Side-chain requirements of a nanobody against a Gordonia Mce-associated membrane protein

A surface that mixes hydrophobic and charged side chains poses a double problem: a binder must cover the nonpolar groups while leaving the polar ones with partners or with access to water. The Mce-associated membrane protein from Gordonia presents such a site, built from helices and strands. Here a nanobody against it is varied one substitution at a time, and each design is compared with the best so far, called the reference. All structures, and all judgements of whether binding rises, falls or holds, are computed rather than measured.

Target sequence: MTTTEAATEAATEPAGREPDVAETGTRRRLLHRVLLWPAGLTVRMRRIVVGVLAAVTIAGTGTLGYVWWAAASADADVAAGQSALASARRDVPQLLSYDYRTIDQAFPEAAKTLLTGKFLTEYTELGASVIQPAAKRDDIVTKAEVVEASVVSAKADAVTVLLFVNQTTTSKGMEGPRLDGSRVRVDLTKDGDSWKISEFVPV

Starting nanobody: QLQLVESGGGLVQAGGSLRLSCTASGSADYMGWFRQGPGKEREFVAVISTSDSTTYYVDSVKGRFTISRDNAKNTLYLQMNSLKSEDTAVYYCAAVRVHGGIPKAYWGKGTRVTVSS

Co-folded model of the target and the binder:
């Protein structure tokens, strides 16, 4: 029961006259009781109450900021997944399709355009030393198409997709086209405004 | 995981010979040797197809180096004859698996070859 002072202090509320005083007189007394309730405590208790309220406010603001950031990050990750998947569906057939008549120019150009990082370096090196000589020796023509594609994981700057790819290959000494199907995991990283392939792993 | 272990590197005088070996833990479509000289980028030396034993060499080593493979031991060899000072490098064994026309290389740690003049 803390009407203590209020009883005493209530006597000090003259007719404040104004609507603010009259109608607010009731609200002012209510507000004063709410505000003055802590004032009936020691200075130490008031500091504890203020500190608790400040901590709650900071925690609440931090929580709201975190929730907002987490939601925005999740949206960006989903958009990255869809964008990178579209890029992979377009770009992987270009990477896996070649013709012996044009491979010396087409293979390095596709690599430079579509690949990045350690995979670009290795693909270029092995292309010149292994793939291009073999293709020209055997008159190899390969065409690829993506049959199915799905996102395995996505972050705003790095996406992994799974592709099911069909390839049709012809070469001299072969009695007609060979059809091959494969599953590949493709890692893509964002390079500026575009997605580049950083890893290509058969599964 | 394909693992490769090279051996046979060392110090040799110009005009001498050295034989490198590489043992692989699994199969590959191609096996080969690359080298990296001091301050240079890694360069191709030789490759052998594991299916038909077709070989290919960089021009600077043709006639001096011979690549071969022992299928029973899954071991790749590089016989290096008439060595020159410019052959000084770290030599790396590589195994290349080709899937869907995409090469993937697995590399050894390398073995150092020093040719003294």
């Amino acid at each position: 029961m803390t009407t203590t002072e209020a009883a005493t202090e209530a006597a000090t509320e003259p007719a404040g006259r104004e609507p603010d005083v009259a109608e607010t007189g009731t609200r002012r007394r209510l507000l004063h009781r709410v505000l003055l309730w802590p004032a009936g405590l020691t200075v130490r208790m008031r500091r504890i109450v203020v500190g608790v309220l400040a901590a709650v406010t900071i925690a609440g603001t931090g929580t709201l900021g975190y929730v907002w950031w987490a939601a925005a990050s999740a949206d960006a990750d989903v958009a990255a997944g869809q964008s990178a998947l579209a890029s992979a569906r377009r770009d992987v057939p270009q990477l896996l399709s070649y013709d012996y008549r044009t491979i010396d120019q087409a293979f390095p150009e596709a690599a430079k355009t579509l690949l990045t990082g350690k995979f670009l370096t290795e693909y270029t090196e092995l292309g010149a030393s292994v793939i291009q000589p073999a293709a020209k020796r055997d008159d190899i023509v390969t065409k690829a198409e993506v049959v199915e594609a799905s996102v395995v994981s996505a972050k705003a700057d790095a996406v992994t997709v799974l592709l099911f790819v069909n390839q049709t290959t012809t070469s001299k000494g072969m009695e007609g086209p060979r059809l091959d199907g494969s599953r590949v995991r493709v890692d893509l990283t964002k390079d500026g405004d575009s997605w580049k392939i950083s890893e290509f792993v058969p599964v | 995981q394909l693992q490769l272990v090279e051996s046979g590197g060392g110090l040799v005088q110009a005009g001498g010979s050295l034989r490198l070996s590489c043992t692989a833990s699994g199969s590959a479509d191609y096996m080969g040797w690359f080298r990296q000289g001091p301050g240079k980028e890694r360069e191709f030396v030789a490759v052998i197809s594991t299916s038909d034993s077709t070989t290919y060499y960089v021009d600077s080593v043709k006639g001096r180096f011979t690549i071969s493979r022992d299928n029973a031991k899954n071991t790749l060899y590089l016989q290096m004859n008439s060595l020159k000072s410019e052959d000084t490098a770290v030599y790396y064994c590589a195994a290349v698996r080709v899937h869907g026309g995409i090469p993937k290389a697995y590399w050894g740690k390398g073995t150092r070859v020093t040719v003294s003049s």

Numbering is sequential along each chain and follows no antibody scheme. In the starting model, binder I102 lies against target L95, L96, F119, Y123 and F200, and binder P103 against target Y123, L126 and I131. Binder R42, D52 and K104 form salt bridges with target E125, R137 and E199, respectively.

With A28T, predicted binding goes down sharply. Binder A28 has no stable contact with the target, yet the threonine design cannot be placed on it with confidence. The contacts do not explain this, although a β-branched residue may disturb the binder's own loop. The starting design remains the reference.

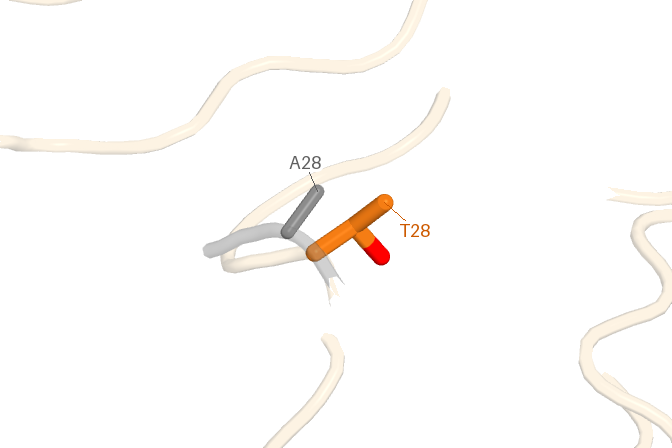
A28T laid onto the earlier design's pose, with the old side chain gray and the new one orange; target residues, blue in other close-ups, are too distant to be drawn. Only one of the repeated predictions is pictured each time, with dashes for its possible hydrogen bonds; a bond that most other predictions lack is treated as absent in the text.

The substitution H99Y gives a binder predicted to be tighter than the reference. The histidine rests against target S182 and P202. The tyrosine keeps the contact with P202, while binder F34 gains one with target L126. The larger ring may cover the nonpolar proline more effectively. H99Y is carried forward.

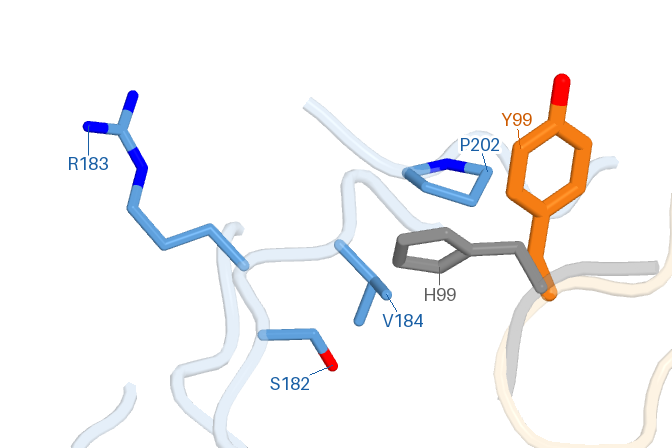
H99Y with target S182, R183, V184 and P202.

For A105V, computed affinity is greatly decreased relative to the reference. Binder A105 fits against target E122 and L126 and hydrogen-bonds to E122 through its backbone. With valine, no reliable pose emerges. A backbone held this close to the target probably leaves too little room for a branched side chain.

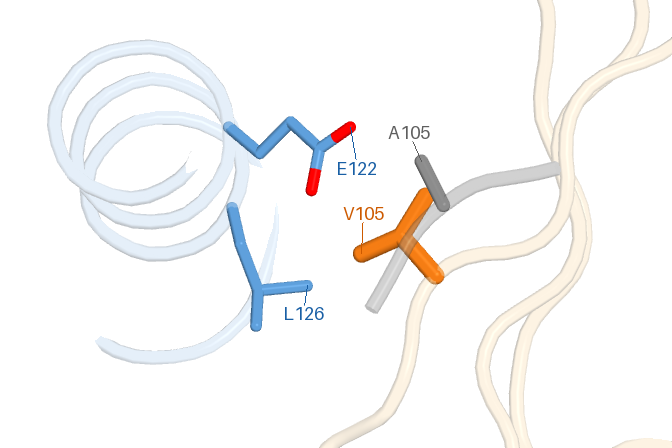
A105V with target E122 and L126.

V47A greatly weakens predicted affinity for the target. In the reference, binder V47 touches target V130, whereas the alanine design has no dependable binding geometry. Removing two methyl groups may cost both this hydrophobic contact and some support for neighbouring binder side chains.

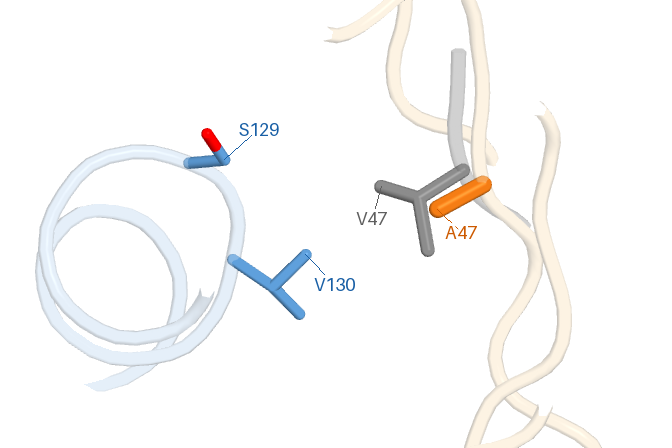
V47A beside target S129 and V130.

With V47L, modelled binding goes down. Leucine meets target V130 as valine does, but the backbone hydrogen bond from binder A105 to target E122 is lost. Since a smaller and a larger side chain both fare worse, the position seems to call for a particular fit. Valine stays.

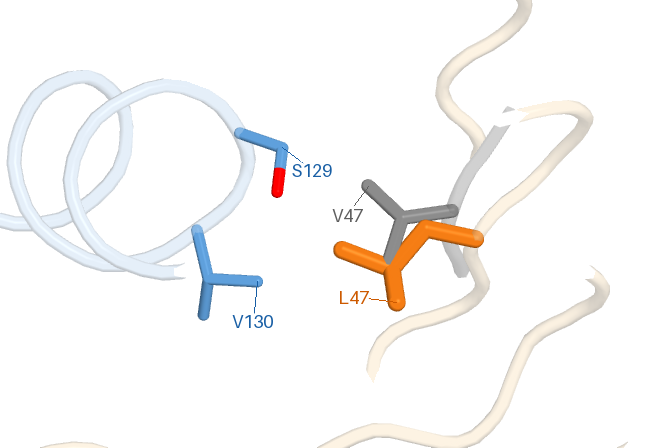
V47L beside target S129 and V130.

When G100L is evaluated, the resulting binder is predicted to be far tighter than the reference. Glycine offers only a backbone hydrogen bond to target Q167. Leucine keeps that bond and adds packing against target L96, Q167, S182 and F200. Binder Y99 also gains a hydrogen bond to target S182, while the salt bridge between binder K104 and target E199 disappears. Filling a vacant, partly hydrophobic space appears to outweigh that loss. The reference now carries H99Y and G100L.

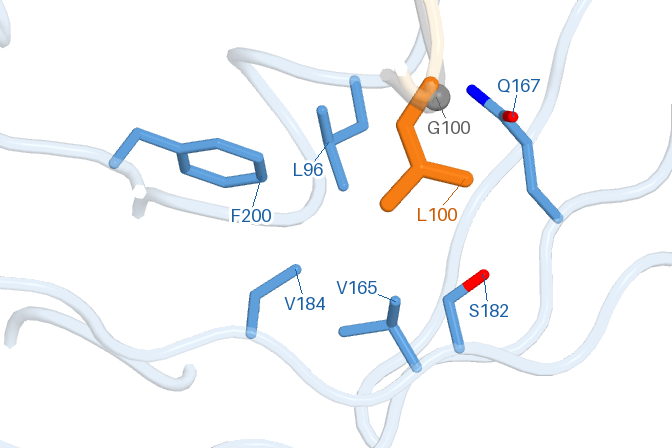
G100L among target L96, V165, Q167, S182, V184 and F200.

In the G101L design, expected affinity is lower than that of the reference. Binder G101 only grazes target Y98, F107 and I131. Leucine makes fuller contact with Y98, and binder K104 recovers its salt bridge to target E199. These gains do not account for the result; the loop may need a backbone conformation that glycine adopts more easily. Glycine is retained.

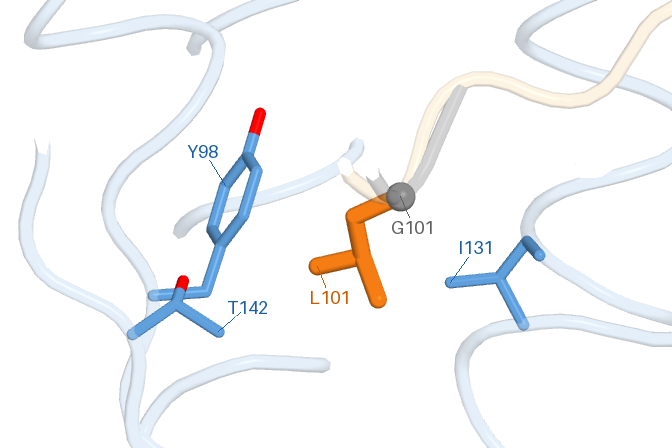
G101L with target Y98, I131 and T142.

A105G improves predicted affinity for the target. Glycine gives up the alanine's packing against target E122 and L126 but keeps the backbone hydrogen bond to E122. Binder W107 exchanges its hydrogen bond to E122 for contact with L126, and binder F34 reaches target S129. Taken with the valine result, this suggests a crowded spot where removing even a methyl group lets neighbouring residues settle. A105G joins H99Y and G100L in the reference.

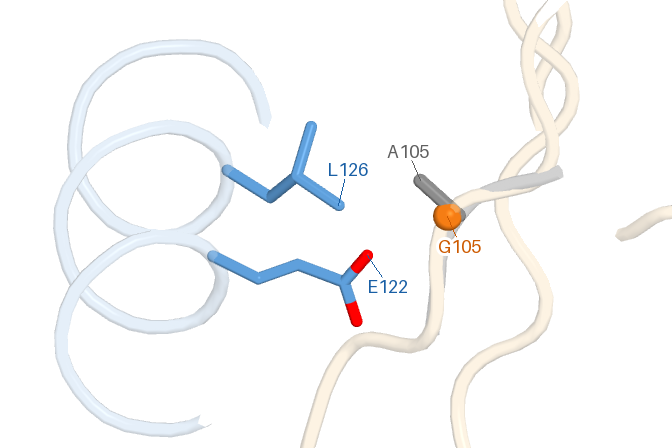
A105G with target E122 and L126.

With Y30V, computed binding falls steeply. Both side chains touch target V130, but in the valine design binder T54 loses its hydrogen bond to target R137 and binder L100 loses contact with target F200. The aromatic ring may help to seat the whole nanobody in a way that the shorter valine cannot. Tyrosine stays.

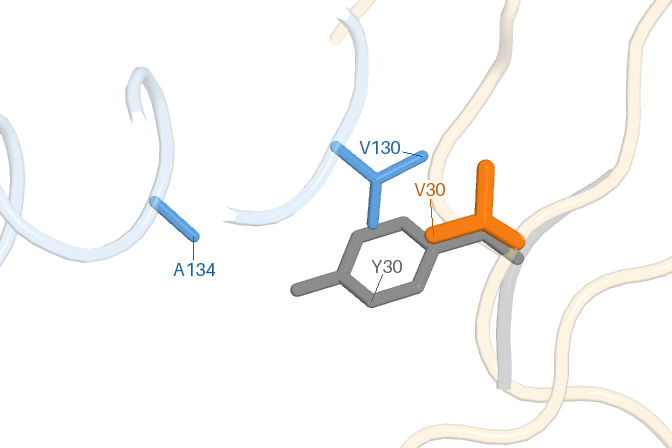
Y30V beside target V130 and A134.

The substitution I102M yields a binder predicted to be looser than the reference. Methionine meets the same target residues as isoleucine: L95, L96, F119, Y123 and F200. Binder W107 regains its hydrogen bond to target E122, but binder L100 parts from target F200. The branched, less flexible isoleucine probably fits this hydrophobic pocket better, and it is kept.

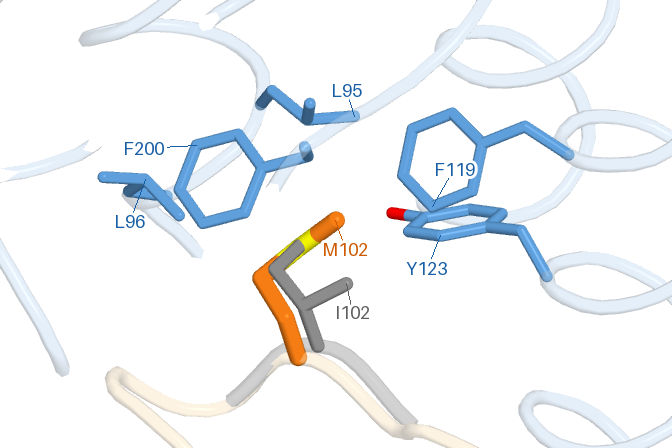
I102M among target L95, L96, F119, Y123 and F200.

For L100N, modelled affinity is decreased relative to the reference. Asparagine preserves the backbone hydrogen bond and the leucine's contacts with target L96, Q167 and F200, and its side chain hydrogen-bonds to target Q167 and S182. Elsewhere, binder F34 loses contact with target S129. The new bonds may not repay the cost of removing an amide from water, whereas burying leucine is favorable in itself. Leucine remains.

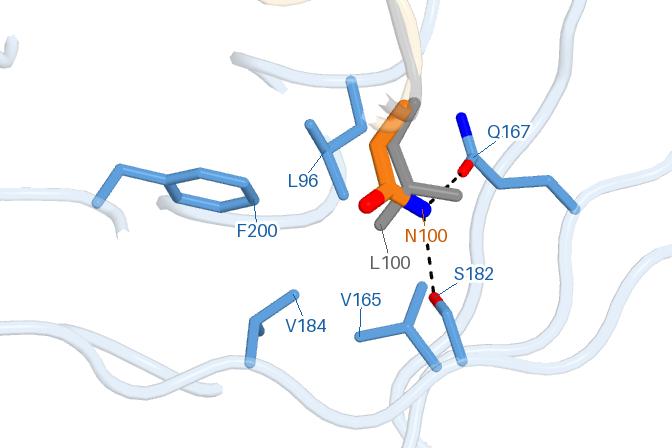
L100N among target L96, V165, Q167, S182, V184 and F200.

G105S severely weakens predicted affinity. Serine keeps the glycine's backbone hydrogen bond to target E122 and adds both packing and a side-chain hydrogen bond there, but binder W107 no longer rests on target L126. This fits the inference from alanine and valine that a side chain here obstructs close approach, even when it finds a polar partner. The reference keeps glycine.

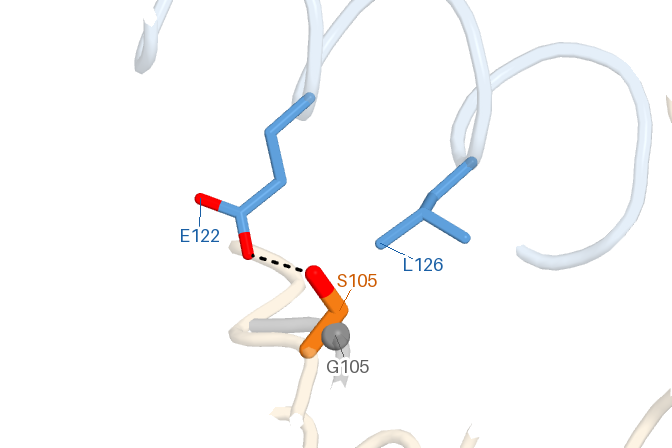
G105S with target E122 and L126.

With Y56D, predicted binding stays about where it is. Binder Y56 lies against target P133, which aspartate scarcely reaches. That ring contact therefore seems to contribute little, or its loss is offset in a way the contacts do not show. The reference is unchanged.

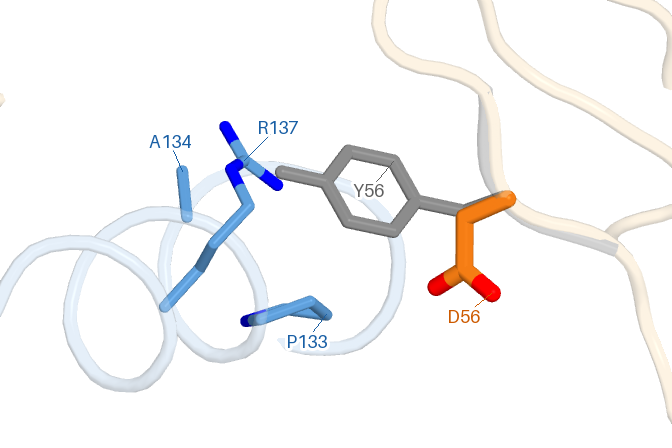
Y56D with target P133, A134 and R137.

When P103I is evaluated, the binder is predicted to be far looser than the reference. Binder P103 nestles against target Y123, L126 and I131, while the isoleucine design gives no trustworthy pose. Hydrophobicity alone seems insufficient, perhaps because the compact proline ring also fixes the shape of the loop.

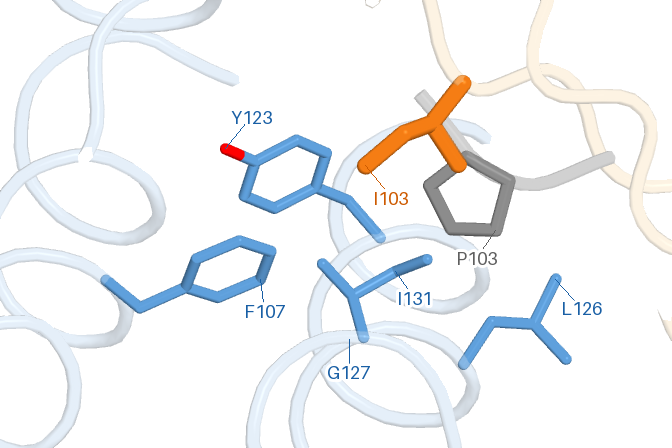
P103I among target F107, Y123, L126, G127 and I131.

In the P103Y design, computed affinity is far below that of the reference. Tyrosine keeps the proline's partners, reaches target F107 and G127, and hydrogen-bonds to the target backbone at Y123 and G127. The pose shifts, however. Although some contacts form elsewhere, binder F34, T54 and V98 lose their packing against target E125, R137 and I131, respectively. As with isoleucine, added bulk and lost rigidity probably disturb the fit. Proline is retained.

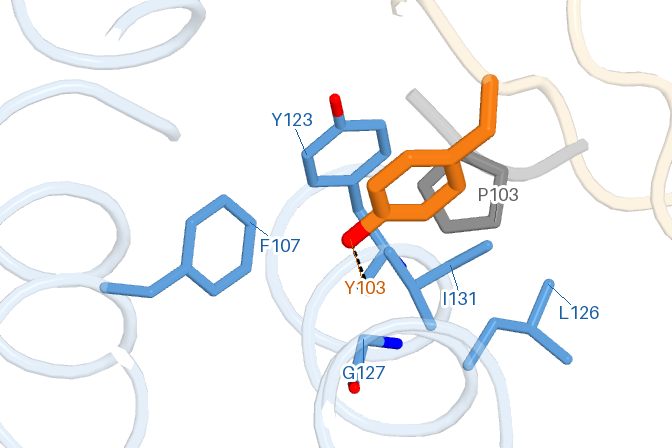
P103Y among target F107, Y123, L126, G127 and I131.

The best design of the series carries H99Y, G100L and A105G. It is predicted to bind far better than the starting nanobody, and its interface is modelled with confidence.

Final sequence: QLQLVESGGGLVQAGGSLRLSCTASGSADYMGWFRQGPGKEREFVAVISTSDSTTYYVDSVKGRFTISRDNAKNTLYLQMNSLKSEDTAVYYCAAVRVYLGIPKGYWGKGTRVTVSS

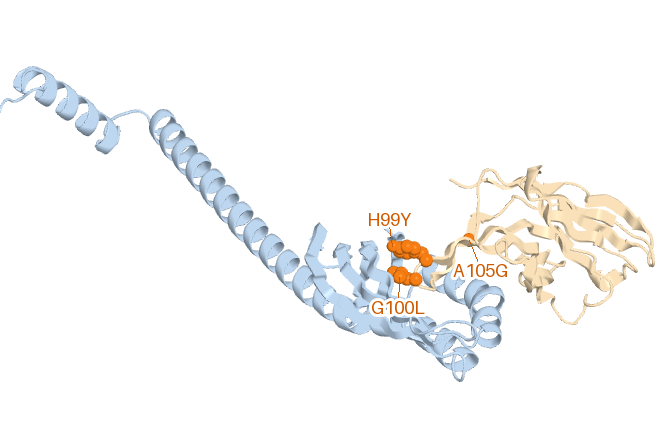
The whole final complex, with the target pale blue, the binder pale orange and the side chains that differ from the start shown as orange spheres.

Against this target, the predictions favor a binding loop with closely fitted hydrophobic side chains. Binder position 102 is better served by isoleucine than by methionine in the pocket formed by target L95, L96, F119, Y123 and F200. Position 100 favors leucine over glycine or asparagine beside target L96 and F200, and position 99 favors tyrosine over histidine against target P202. These residues are best accompanied by glycine at binder positions 101 and 105 and proline at 103.

Outside that loop, the models favor tyrosine at binder position 30 and valine at 47, both near target V130, and alanine over threonine at 28, while position 56 accepts tyrosine or aspartate. The salt bridges from binder R42 and D52 to target E125 and R137 persist, although no substitution tests them. The predictions argue against adding bulk at binder positions 101, 103 and 105, and against accepting a substitution merely because it adds hydrogen bonds, since these can come at the expense of packing elsewhere in the interface.